Student: What is the target, and where does the binder sit?

Tutor: It is the bacterial very short patch repair endonuclease, which nicks DNA at T:G mismatches. A helical minibinder lies across its arginine-rich N-terminal region and a neighbouring patch of aromatic side chains and loops. Every structure and binding effect here is computed, not measured.

Student: The target sequence is: MKNSPVPEPRDPLTPQQRSERMSRIRSRDTKPEMCIRRLVHGMGYRYRLHRRGVPGTPDLVFSSRKKVIFVHGCFWHLHGCTHYKMPQTRREFWLKKLEANVQRDQRVLLELANLGWESLVIWECELRDVASLRNRIVDFLGSASKKRDTGKK

The starting binder is: MDWKDFFKSLEEALEFAEELYDLIEDIVQEIPEDAGEALREFYKDFREFLAEFREAYEKNDEEALEDFAMQLIYLAFEFLNKLSDYENQ

Predicted structure:
């Protein structure tokens, strides 16, 4: 027995209509982690996307340096910056969802620290100032390499 | 993030919400009843969201409509993530 009201009949979407709607949504996804990965790579650093035994699924893992970088969406991780605002309606729904993310973030950072990893969090809104990001990345990671040719591509 | 980056008007935002609702419903109805729990829960939540959005539109409550339009953008991305999670199982 179904728990919901019987929905009104509607014409199903054609495969083309479904694809077009999906494409419109996907085209708006900026993927800030990809921007940071390209920036870090262009600066001459080498990284991995995944490493067994590294909690939290960091966006970049620097195994030899024992450092990780997380790229956080400002809304999803409750940055609190002026670029993203908490919805005014349905606040209990959103707070429950977003506070769970923040609690997981805190636990992950502590777990990484206990395992000897250093973590840097880059917020989506900070992509607006690439010069500042470069400086923070160098300060966090140190020099890119001792080798001459590490940033070839 | 501003809803005006995604929509030319609040009417267009509501139209997109209706189109997204049809898309979600179409996909959820193809899923076996014993699968896709996260997508089914999302569908129920989105239905409630859309009902409130429609009500705000009928009342011409522009401040609420702008808030709903922003929520719509976040919900659309959440849907894409949940759909991807389901498809990759």

With that as the reference, what do L23K, F49A and E63P do?

Tutor: They are predicted to be tolerated, without gain, so the reference stays. In binder helix 1, L23 rests against target L13, R18 and M22, whereas lysine only grazes T14. In helix 2, A49 still meets target R90. Binder position 63 has little contact to lose.

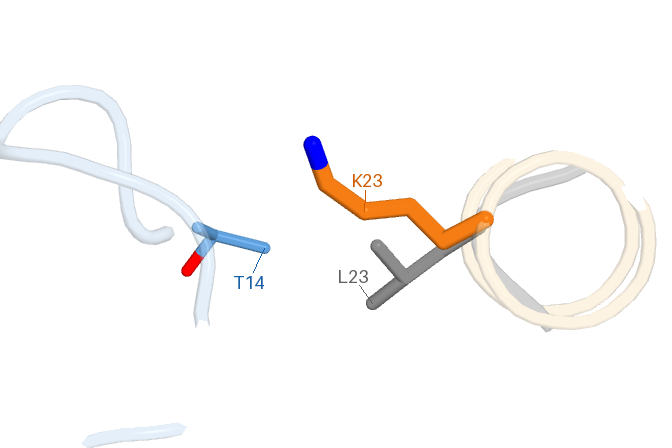
L23K near target T14, with the old binder overlaid on the new pose, the old side chain gray, the new orange and target residues blue. Here and below, any dashes link polar atoms that lie close in one sampled model; only those that persist from model to model count as bonds in the text.

Student: What about Y74I with L75M?

Tutor: The predicted effect is negative. In helix 3, binder Y74 lies against target F75 and W76, and binder L75 against W94. The new design cannot be placed reliably, so disrupted aromatic packing is only a possible cause.

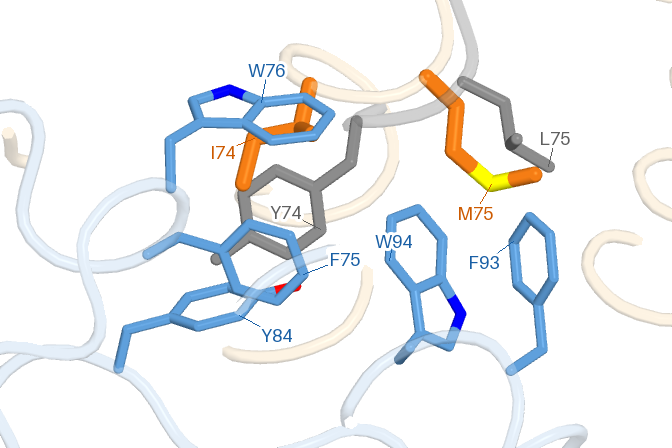
Y74I and L75M with target F75, W76 and W94.

Student: And M1Q?

Tutor: It is predicted to strengthen binding and joins the reference. This loop residue keeps its backbone hydrogen bond to target H83 but leaves Y84. Elsewhere, binder L20 gains target I25 and binder D22 engages R10 more closely, so the benefit may be indirect.

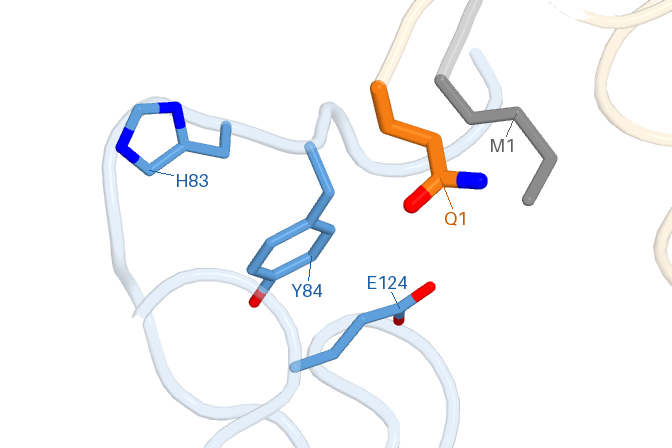
M1Q with target H83 and Y84.

Student: How do Q1R, F7K and L80V fare?

Tutor: They are expected to reduce affinity. Binder R1 loses the bond to target H83, and K7 a faint contact with R28. In helix 3, the shorter V80 reaches target I25 but no longer R26. Binder F6 and E12 also lose polar links to R28. No single change can be blamed.

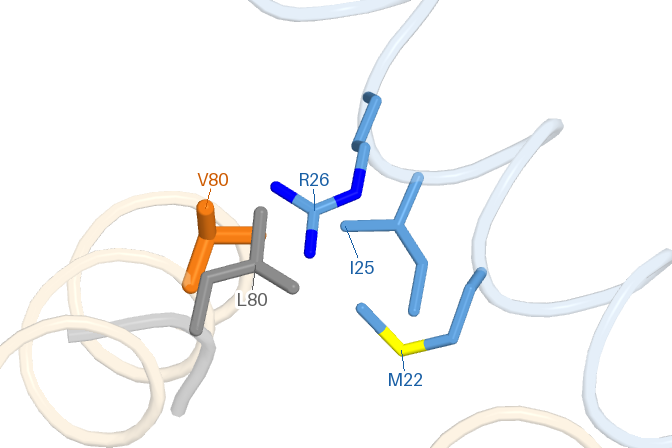
L80V with target M22, I25 and R26.

Student: What about D22E and F77E?

Tutor: The pair is predicted to be advantageous, and both enter the reference. Binder E22 keeps a salt bridge to target R21 and a backbone hydrogen bond with R10, though not the R10 salt bridge. Binder position 77 trades packing against target R28 and D29 for a hydrogen bond to W76, which may offset having the like-charged D29 nearby.

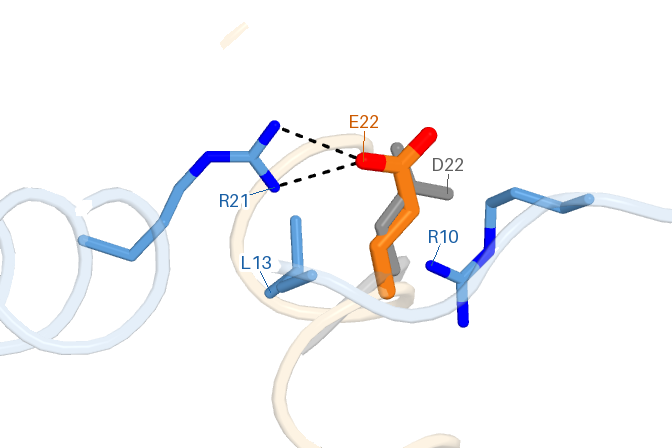
D22E with target R10, L13 and R21.

Student: And E30Y, E78Q and L80D?

Tutor: They are predicted to be very damaging. Binder positions 30 and 78 give up salt bridges to target R18 and K97. D80 gains one with target R26, but leaves I25 and sits near the negative D29. Lost charge pairing and lost hydrophobic contact could both contribute.

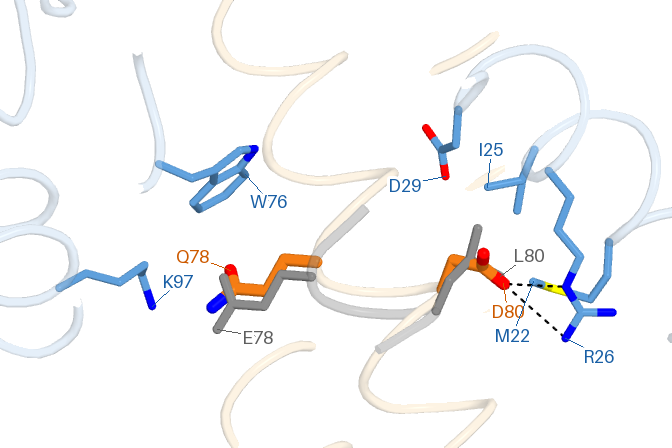
L80D and E78Q with target I25, R26, D29 and K97.

Student: What happens with F6D, D26I and Q71V?

Tutor: Together they are predicted to be harmless, but the reference stands. Binder D6 keeps the backbone bond to target R28, I26 replaces polar links with packing against L13, and V71 touches P87 and W94 without glutamine's hydrogen bonds. New salt bridges from binder E48 and E52 to target R90 may compensate.

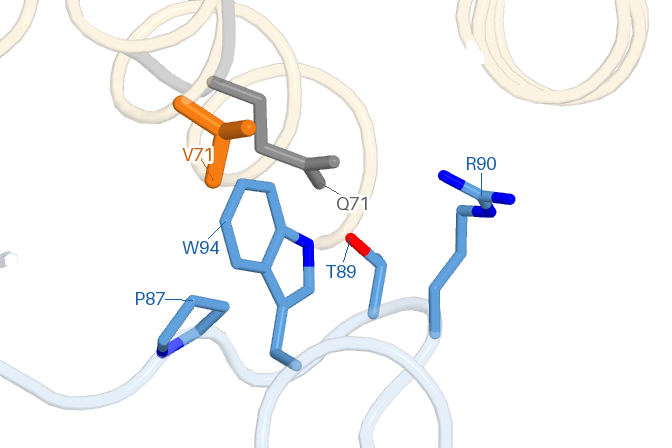
Q71V with target P87, T89, R90 and W94.

Student: What does Y74R do?

Tutor: It is predicted to weaken binding greatly. The tyrosine nestles among target F75, W76 and W94. With arginine the binder sits differently, its new positive charge near target R26 and K31. A cation probably suits this hydrophobic patch and its basic surroundings poorly.

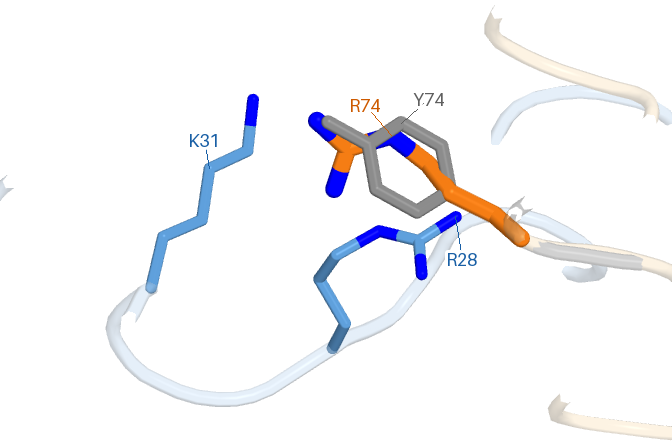
Y74R with target R28 and K31, the old binder overlaid on the new pose.

Student: How about D26E with Y74F?

Tutor: This design is predicted to be harmful. Binder E26 keeps target P12 and L13 but loses the R10 salt bridge. F74 stays against target F75 and W76 while exchanging W94 for Y84. Either change could be responsible.

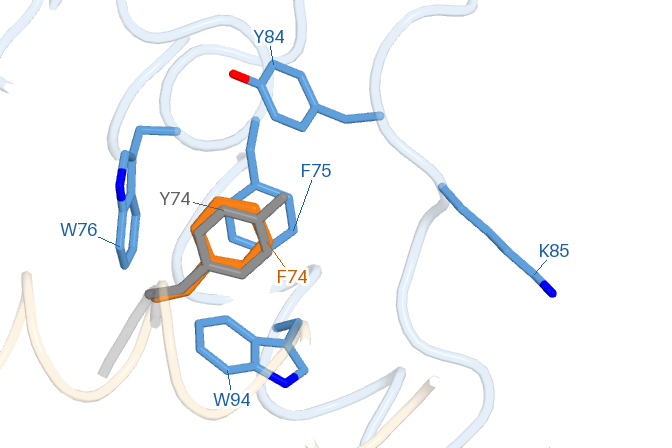
Y74F with target F75, W76, Y84 and W94.

Student: And Y74Q?

Tutor: Its predicted effect is negative. Glutamine still meets target F75 and even hydrogen-bonds to W76, but loses W94. A slim polar side chain apparently cannot replace a broad ring here.

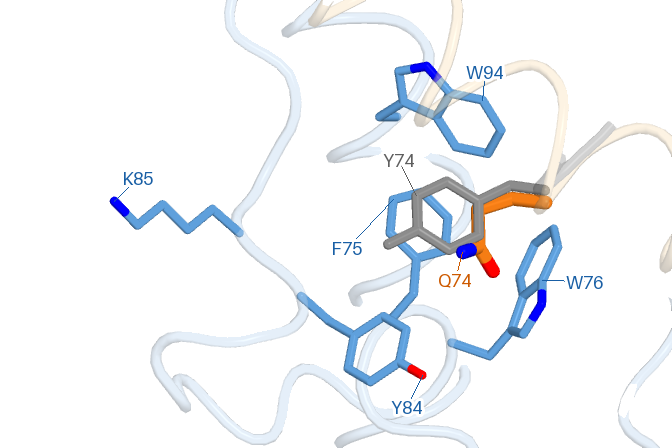
Y74Q with target F75, W76 and W94.

Student: What about F49E?

Tutor: It is expected to reduce affinity sharply. Binder F49 leans on target R90, so a salt bridge might seem likely, yet no dependable arrangement emerges with glutamate. The contacts leave this unexplained, especially as an earlier design tolerates alanine.

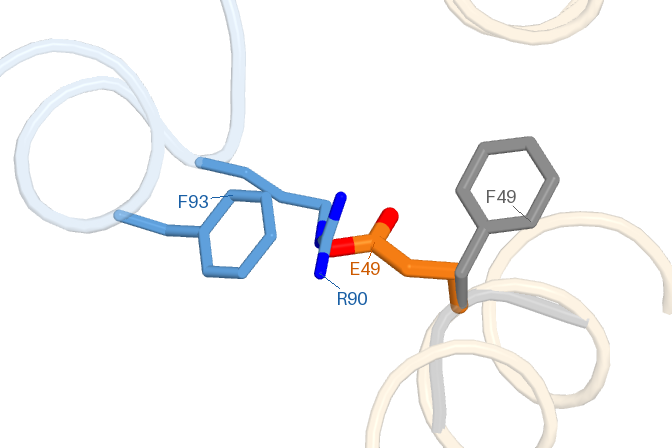
F49E overlaid on the earlier design's pose, with target R90 and F93.

Student: How do E25L, L75M and F79S fare?

Tutor: They are predicted to weaken binding. Binder M75 retains target W94, and position 79 is marginal to the interface either way. L25 loses its salt bridge to target R10, and binder E22 and D26 also lose links to that arginine, a plausible cause.

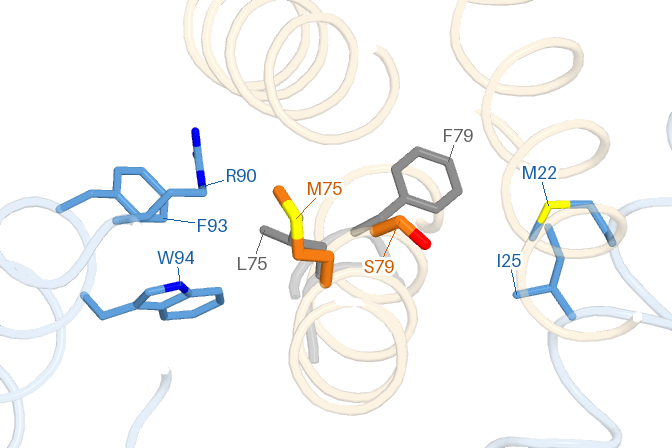
L75M and F79S with target M22, I25 and W94.

Student: And F49P with Q71M?

Tutor: The predicted effect is strongly negative. Binder P49 hardly reaches target R90, and proline may distort helix 2. M71 still touches target W94, but loses P87 and the hydrogen bonds to T89, R90 and W94. Their shares cannot be separated.

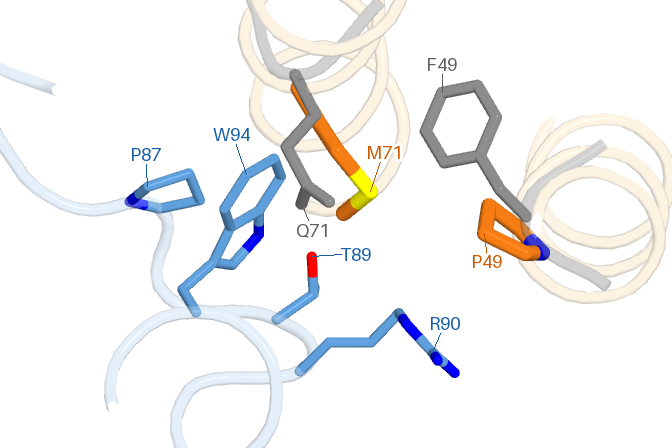
Q71M and F49P with target P87, T89, R90 and W94.

Student: What does D26M do?

Tutor: It is predicted to be damaging. Methionine touches target L13 but gives up aspartate's hydrogen bond to that backbone and its salt bridge to R10. Binder E22 and E25 lose R10 links too. This network probably matters, although isoleucine at 26 is tolerated alongside other changes.

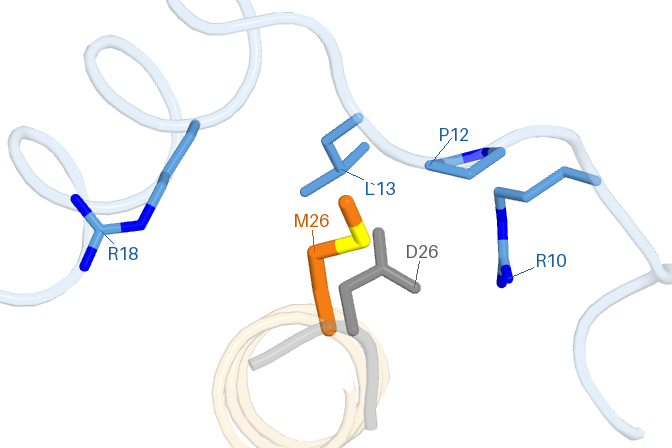
D26M with target R10, P12 and L13.

Student: And Q71N?

Tutor: That is expected to reduce affinity. The shorter amide still hydrogen-bonds to target T89 and W94, but loses the T89 backbone, R90 and its packing against W94. That packing may matter, since the tolerated valine design retains it.

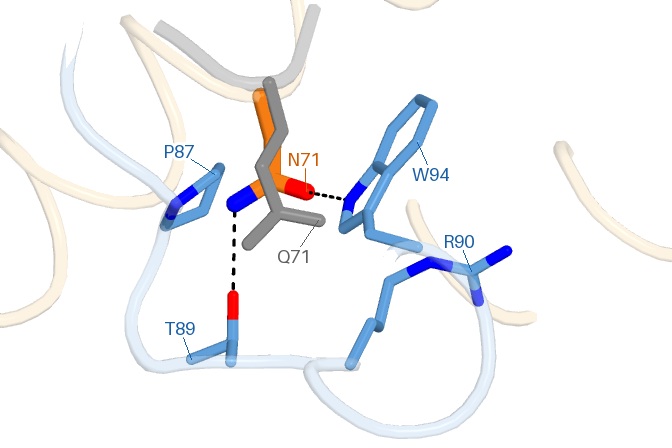
Q71N with target P87, T89, R90 and W94.

Student: What about R54E with Y74F?

Tutor: The pair is predicted to be tolerated, leaving the reference unchanged. Binder position 54 has no lasting target contact either way. F74 keeps target F75, W76 and W94 and adds Y84, suggesting that the hydroxyl is dispensable and that D26E is the likelier liability in the earlier pair.

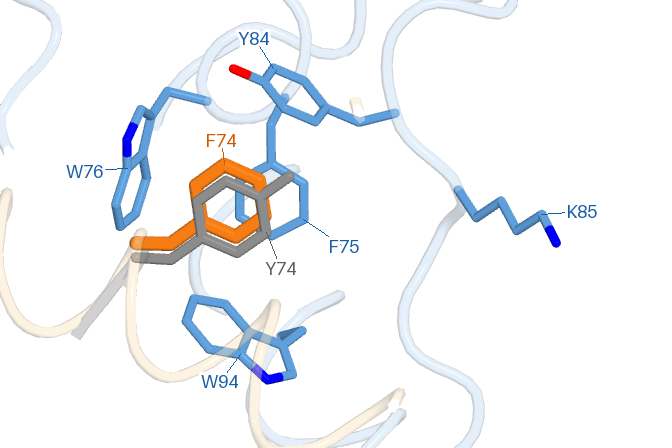
Y74F beside target F75, W76, Y84 and W94.

Student: How do F16L, Y74F and S84D fare?

Tutor: They are predicted to be helpful, and this becomes the reference. Binder L16 keeps target R28 but loses I25, F74 again meets the aromatic cluster, and D84 brushes R26. Binder Q1 and M70 add packing against target H83 and Y84, respectively. Since Y74F brings no gain in its other pairings, the benefit may depend on its companions.

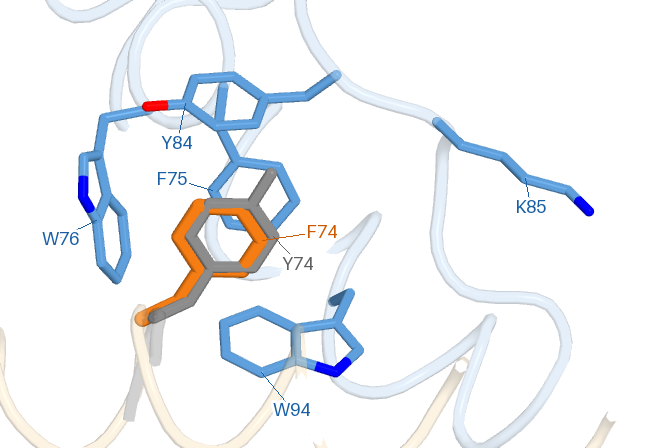
Y74F among target F75, W76, Y84 and W94.

Student: Which design is best overall?

Tutor: This one, carrying M1Q, F16L, D22E, Y74F, F77E and S84D. It is predicted to bind far better than the start, with a confidently modelled interface. Its sequence is: QDWKDFFKSLEEALELAEELYELIEDIVQEIPEDAGEALREFYKDFREFLAEFREAYEKNDEEALEDFAMQLIFLAEEFLNKLDDYENQ

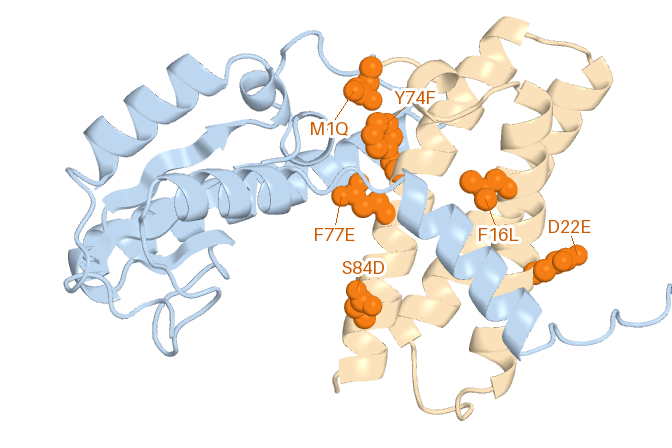
The whole final complex, with the target pale blue, the binder pale orange and side chains differing from the start as orange spheres.

Student: So what does this target want from a binder?

Tutor: The predictions favor acidic side chains along helix 1: binder E12, E19, E22, E25, D26 and E30 pair with the target's arginines. In helix 3, E78 pairs with target K97 and E77 hydrogen-bonds to W76. Hydrophobic binder L20, L23, L80 and L83 cover the surface around target M22 and I25.

They also favor an aromatic ring at binder position 74, facing target F75, W76 and W94. Binder D67 and Q71 supply hydrogen bonds around target T89, while the backbone of Q1 holds H83.

As single changes, the predictions argue against arginine or glutamine at 74, glutamate at 49, methionine at 26 and asparagine at 71. With less certainty, because the changes come in groups, they discourage proline in helix 2, shrinking or charging L80, and removing acids that face the target's positive charges.